The target, a TlpA family protein disulfide reductase from Croceimicrobium: MKYSFYLFAFICFTSQSFAQSNTREAPEYPWLNQKFPVDQFINFEGDSSLLFQSDTIYMLSFWYSSCPPCLAEIPALNKLKEDFKGQKIRFLAITFDSQEEWSQFLILQPFDFEHFQMDRNFINQYRLAFGYPSNLILDANGIVRYQKSGGHTDPEKAWEIYDLMKEEINKVLSER

The starting binder, a 75-residue minibinder: MLTKEELVELILEYFRLVAEQNGGIDENYLDKLRPYWSNLSDELIEERYEIVLEIGASTIEGLEERFDEVLEERQ

Predicted structure:
């Protein structure tokens, strides 16, 4: 009469509830679905740009010039910005590289985003980047709607960032 | 004390090591990047090497041994 056989818990592996003193382990990206904690960015000329003042949405890319997968993504990121030209989105690139490094690197590899400098210790302290590259989509109120850490050094695979970000950008644009 | 030329070659080797986990890297692309680091000031290239070493030593087993091999091969 009896089923001694239970459905076992094909309940997902509950994403992270395995024991241990794990509440202090490597955290998830802390700003996903929350307001990004920085709304003012400083470009390499020292000019301030204040965000979240209109219905514009944002893509942020945290990178540096000695980061192999960051560099591999640049052609795809340039195409992404080109394909969204004229739409209510801004594409911001943030690096801790010095102005000398940044300006010399852009001669070799155009990177068509708006460019900002941010101190590496500040980025780390507030966990704004979660490894490099870090690519984020923020809505017009500064809520982080999508985050991706890391990337590929293979030029063909690096183009995955284009499809991922295009999909997420379109979702956020459609909700404006 | 490493020369600028040695620091540049170690950064390029770091790129190769990272790429080995991802199917390799085009040497022509690395040759395009070489002038970028070669043209940085001595202070900057040293600072960038230190960051590469910090990140690479924590993510690539045997990084420093490979760097030593690269330096010996250039002797």
């Amino acid at each position: 009469m009896k089923y001694s056989f239970y459905l076992f818990a094909f309940i997902c592996f509950t994403s992270q509830s395995f024991a241990q003193s794990n509440t202090r382990e490597a955290p998830e990206y802390p700003w996903l679905n929350q307001k990004f904690p920085v709304d003012q960015f400083i470009n390499f000329e020292g000019d301030s740009s204040l965000l979240f003042q209109s219905d514009t949405i944002y893509m942020l890319s945290f990178w540096y010039s000695s980061c192999p997968p960051c560099l591999a993504e640049i052609p795809a990121l340039n195409k992404l910005k080109e394909d969204f030209k004229g739409q209510k989105i801004r594409f911001l690139a943030i690096t801790f590289d010095s102005q000398e490094e940044w300006s010399q690197f852009l001669i070799l590899q155009p990177f068509d985003f708006e460019h900002f400098q941010m101190d590496r210790n500040f980025i780390n302290q507030y966990r704004l980047a979660f490894g490099y590259p870090s690519n984020l989509i923020l809505d017009a109120n500064g809520i982080v709607r999508y985050q991706k850490s890391g990337g590929h050094t293979d030029p063909e695979k690096a183009w995955e960032i284009y499809d991922l970000m295009k999909e997420e950008i379109n979702k956020v644009l459609s909700e404006r | 004390m490493l020369t600028k030329e040695e620091l540049v070659e170690l950064i390029l080797e770091y790129f190769r090591l990272v790429a080995e986990q991802n199917g390799g890297i085009d040497e022509n692309y690395l040759d395009k990047l070489r002038p970028y680091w070669s043209n940085l000031s001595d202070e900057l290239i040293e600072e960038r090497y230190e960051i590469v070493l910090e990140i690479g030593a924590s993510t690539i087993e045997g990084l420093e041994e490979r760097f030593d091999e690269v330096l010996e091969e250039r002797q």

The site centers on the target's stretch from Tyr64 to Leu71. Binder helix 1 lies against Pro68, helix 2 reaches Ser65 and the target helix carrying Glu101 and Phe105, and helix 3 meets Phe96, Asp97, Glu100 and Arg120. Throughout, residues numbered below 60 are the binder's and the rest are the target's. Nothing here is measured: all structures and effects on binding are computed.

## Design 1: position 15

For the variant with leucine in place of Phe15, predicted affinity declines sharply. In helix 1 of the parent sequence, the ring rests on the target's Ser66, Pro68 and Leu71. The variant has no reliable pose, which suggests that a smaller, branched side chain cannot cover this patch.

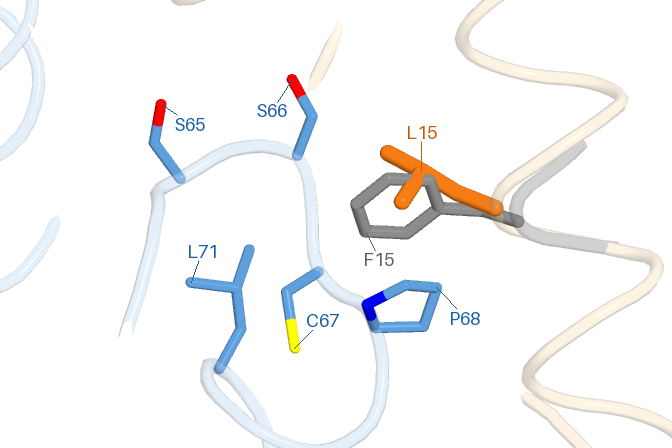
Leucine (orange) in place of Phe15 (gray), overlaid on the parent pose, with target Ser66, Pro68 and Leu71 in blue. Dashes in these pictures mark polar contacts in a single prediction; the description keeps to bonds found in a majority of the models.

## Design 2: position 15

Swap in tyrosine in place of Phe15 and the binder is expected to end up much weaker. The ring remains, yet no convincing complex forms. The added hydroxyl may be crowded, or buried without a partner.

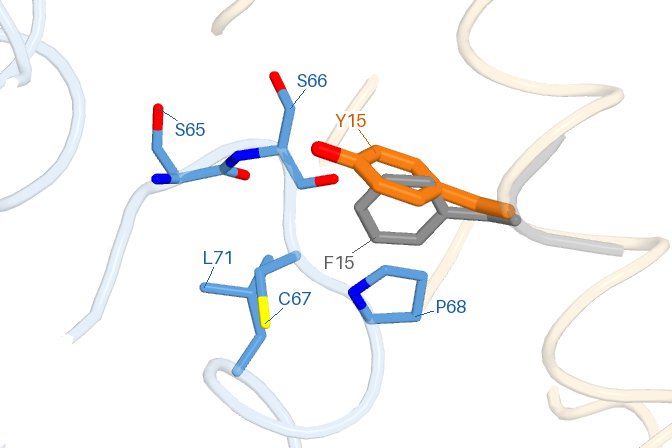
Tyrosine in place of Phe15, overlaid on the parent pose near target Pro68 and Leu71.

## Design 3: position 44

What tyrosine in place of Leu44 produces is far weaker predicted binding. The leucine, in helix 3, lies against the target's Glu100 and Glu101. With tyrosine the pose is uncertain, perhaps because the ring needs more room.

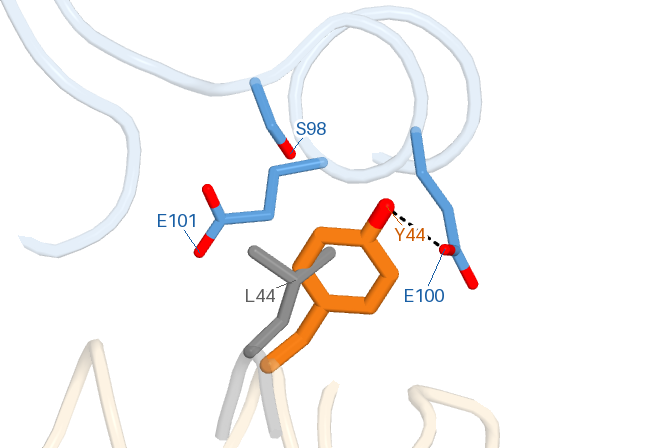
Tyrosine in place of Leu44, beside target Glu100 and Glu101.

## Design 4: position 19

With asparagine in place of Ala19, modelled affinity declines. This helix 1 position goes from packing on the target's Thr153 to hydrogen bonding with it, and Val18 also reaches Thr153, but Trp37 loses its bond to Ser66. The new bond may not repay that loss.

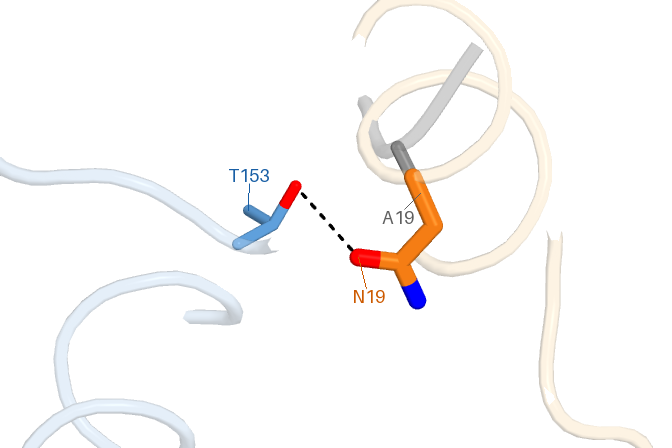
Asparagine in place of Ala19, beside target Thr153.

## Design 5: positions 15, 18 and 37

Put isoleucine in place of Phe15, isoleucine in place of Val18 and tyrosine in place of Trp37, and the binder is predicted to be much weaker, with no dependable pose. The original residues cover the target's Ser66, Pro68 and Leu71. Losing Phe15 could be enough, although the mutations cannot be separated.

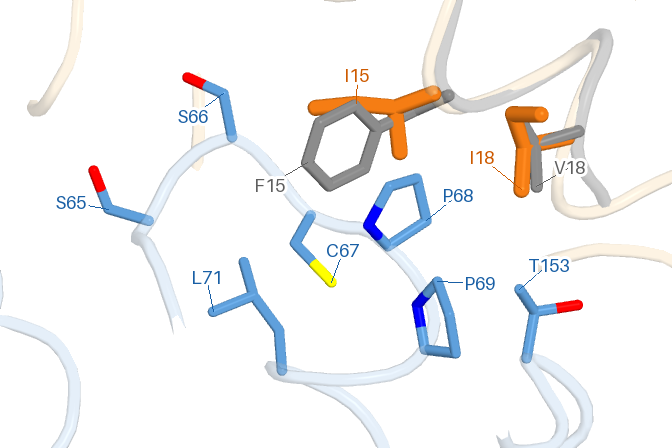
Isoleucines in place of Phe15 and Val18, overlaid on the parent pose near target Ser66, Pro68 and Leu71.

## Design 6: position 36

Asparagine in place of Tyr36 produces weaker computed binding. From helix 2, the tyrosine hydrogen bonds to the target's Ser65 and lies across Glu101, Gln104 and Phe105. Asparagine keeps only Phe105, apparently too short to span the site. New contacts from Phe15 to Cys67 and Arg48 to Ser66 do not compensate.

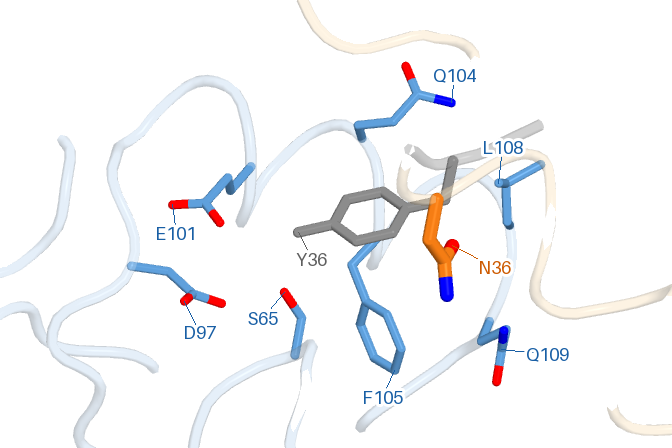
Asparagine in place of Tyr36, near target Ser65, Gln104 and Phe105.

## Design 7: position 48

For glutamine in place of Arg48, predicted affinity improves greatly. The helix 3 arginine forms salt bridges with the target's Asp97 and Glu101, whereas glutamine hydrogen bonds to Ser65, Ser66 and Glu101. A shorter amide that both donates and accepts probably suits these serines better.

Elsewhere, Asn22 gains a backbone bond to Thr153, Lys32 bonds to the Leu108 backbone and Ile51 meets Tyr64, while Leu33 leaves Leu71. This design becomes the parent sequence.

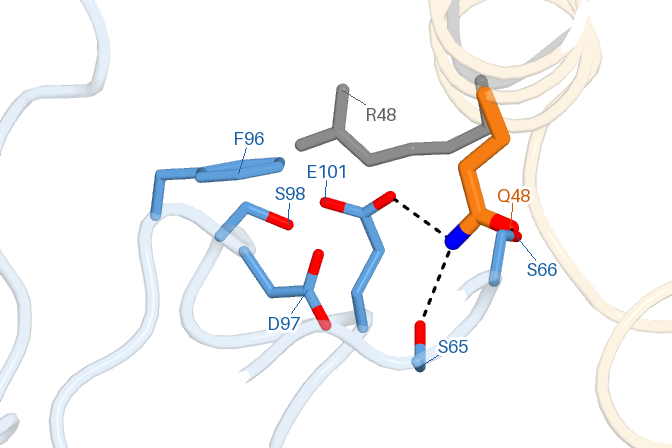
Glutamine in place of Arg48, among target Ser65, Ser66, Asp97 and Glu101.

## Design 8: position 32

Swap in arginine in place of Lys32 and the binder is expected to bind much like the parent sequence. The helix 2 bond to the target's Leu108 backbone fades to a glancing contact. Asn22 and Gly24 also let go of Thr153 as Val18 meets it, so these contacts seem exchangeable. Lys32 stays.

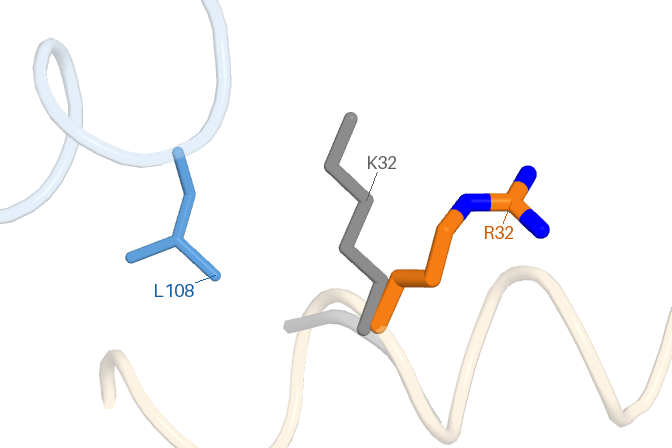
Arginine in place of Lys32, beside target Leu108.

## Design 9: position 22

Tyrosine in place of Asn22 leaves predicted binding essentially unaltered. The loop asparagine packs and bonds at the target's Thr153, while tyrosine only grazes Thr153 and Lys157. Bonds from Gly24 and Lys32 also go, possibly offset by new packing of Val18 on Thr153, Tyr29 on Pro155 and Leu33 on Leu71. Asn22 stays.

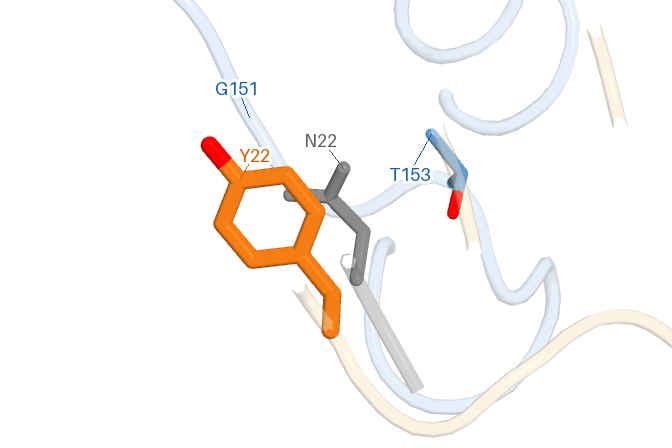
Tyrosine in place of Asn22, near target Gly151 and Thr153.

## Design 10: position 15

With histidine in place of Phe15, computed affinity falls steeply and the pose is unreliable. A smaller, polar ring is presumably a poor match for the target's Pro68 and Leu71. Taken with leucine and tyrosine, this suggests a need for both a ring and a nonpolar surface.

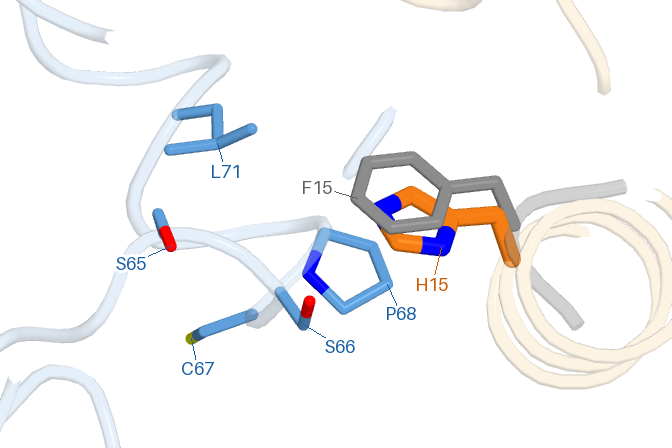
Histidine in place of Phe15, near target Ser66, Pro68 and Leu71.

## Design 11: positions 14, 15 and 55

Combine glutamine in place of Tyr14, tyrosine in place of Phe15 and leucine in place of Ile55, and the binder is predicted to be far weaker, with no settled pose. In the parent sequence, Tyr14 joins Phe15 on the target's Pro68, and Ile55 touches Tyr64. Tyrosine at 15 is already damaging alone, so little is learned about the other mutations.

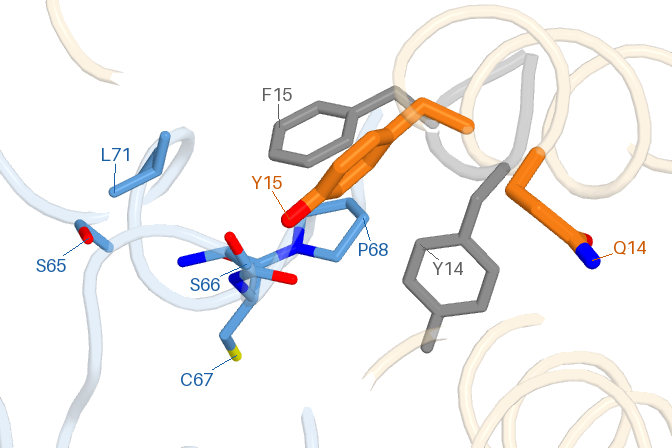
Glutamine in place of Tyr14 and tyrosine in place of Phe15, overlaid on the parent pose near target Pro68.

## Design 12: positions 19, 22 and 36

What glycine in place of Ala19, lysine in place of Asn22 and arginine in place of Tyr36 produce is much weaker modelled binding, without a credible pose. Ala19 and Asn22 sit by the target's Thr153, while Tyr36 spans Ser65 to Phe105. Design 6 makes the loss of that ring a plausible cause, though it is not isolated here.

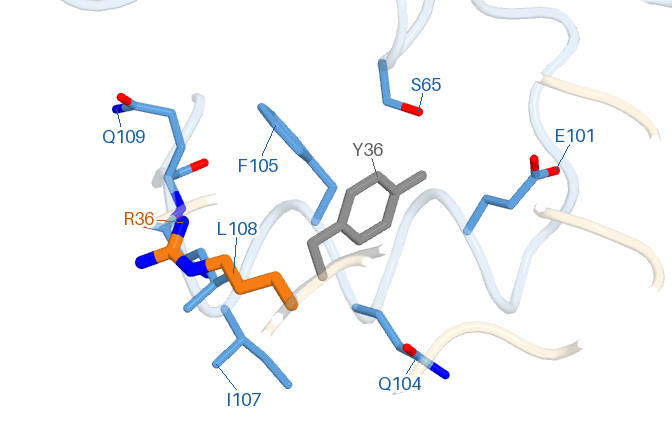
Arginine in place of Tyr36, overlaid on the parent pose near target Ser65, Gln104 and Phe105.

## Design 13: position 18

For threonine in place of Val18, predicted affinity holds about steady. Similar in shape to valine, it still packs on the target's Pro68. It adds a hydrogen bond to Thr153 as Asn22 loses its own, seemingly an even trade. Val18 stays.

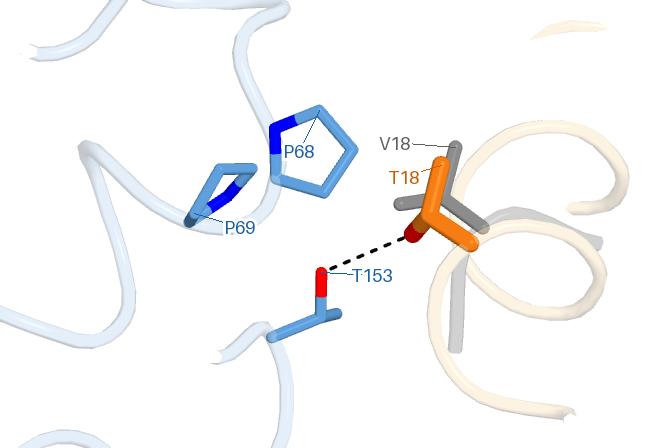
Threonine in place of Val18, near target Pro68 and Thr153.

## Design 14: position 44

Swap in arginine in place of Leu44 and the binder is expected to end up much weaker. Although its charge complements the target's Glu100 and Glu101, no trustworthy pose emerges. As with tyrosine, the inference is that this position prefers a compact, nonpolar side chain.

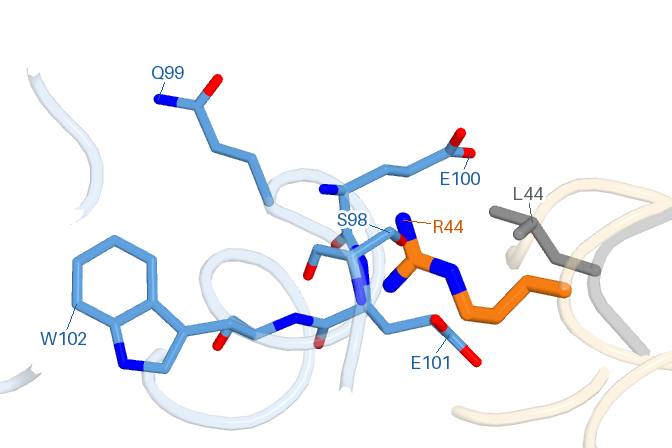
Arginine in place of Leu44, overlaid on the parent pose near target Glu100 and Glu101.

## Design 15: position 47

Arginine in place of Glu47 produces tighter predicted binding. The helix 3 glutamate makes no lasting contact, whereas arginine forms a salt bridge with the target's Glu101 and bonds to the Phe96 backbone. Gln48 also gains a bond to Asp97. Reversing the charge beside this acidic patch likely turns repulsion into attraction. This design becomes the parent sequence.

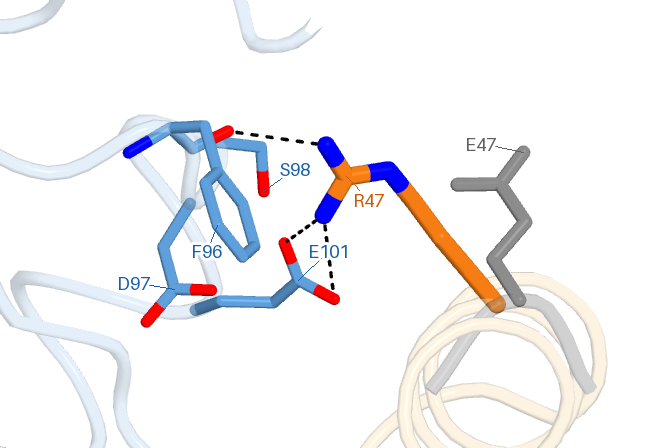
Arginine in place of Glu47, near target Phe96, Asp97 and Glu101.

## Design 16: positions 19, 51 and 59

With glycine in place of Ala19, threonine in place of Ile51 and isoleucine in place of Thr59, modelled affinity improves. The mutated positions' contacts do not explain why: 19 still grazes the target's Thr153, 51 still packs on Tyr64 and Phe96, and 59 stays clear.

Elsewhere, Gly23 gains a backbone bond to Lys157, Ile25 meets Thr153, and Tyr29 trades Leu71 and Gln109 for a bond to the Ala72 backbone, while Phe15 leaves Cys67. No single mutation can be credited, and all three are carried forward.

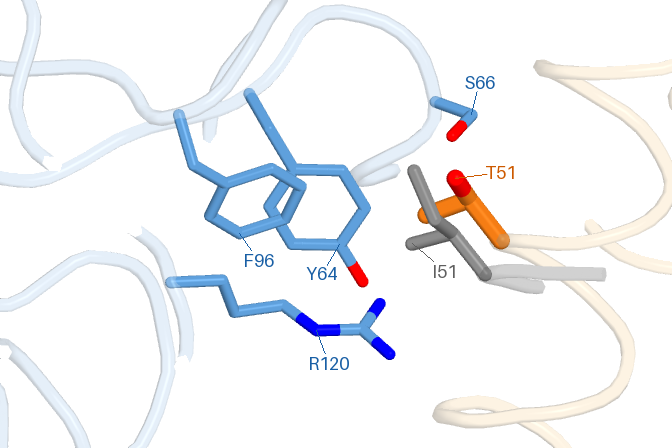
Threonine in place of Ile51, near target Tyr64 and Phe96.

## What the predictions favor

The best design carries Gly19, Arg47, Gln48, Thr51 and Ile59, and is predicted to bind far better than the starting binder, with a confidently modelled interface.

Its sequence: MLTKEELVELILEYFRLVGEQNGGIDENYLDKLRPYWSNLSDELIERQYETVLEIGASIIEGLEERFDEVLEERQ

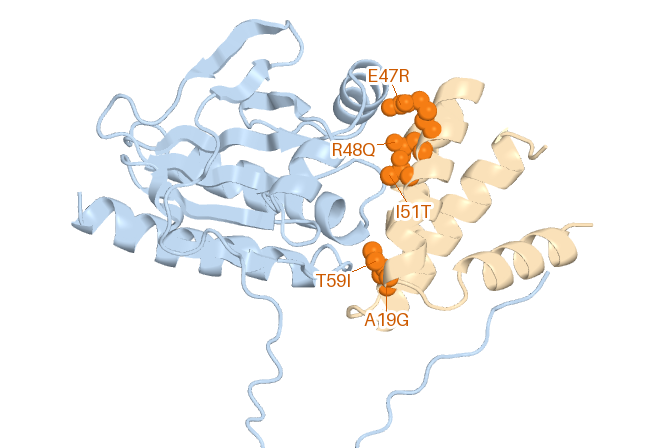
The final complex, with the target pale blue, the binder pale orange and the mutated side chains as orange spheres.

The predictions favor phenylalanine at binder position 15, over the target's Pro68 and Leu71, and tyrosine at 36, reaching from Ser65 to Phe105. Along helix 3, they favor compact leucine at 44, arginine at 47 to pair with Glu101, and neutral glutamine at 48 to bond with Ser65 and Glu101. Thr51 and Ile55 cover Tyr64 and Phe96, and Glu54 pairs with Arg120, though none is tested alone.

Positions 18, 22 and 32 tolerate the single mutations tried. The models argue against replacing Phe15, shortening Tyr36, enlarging Leu44 or putting asparagine at 19. On the target's acidic patch, placement appears to matter as much as charge: arginine is favored at 47, but not at 44 or 48.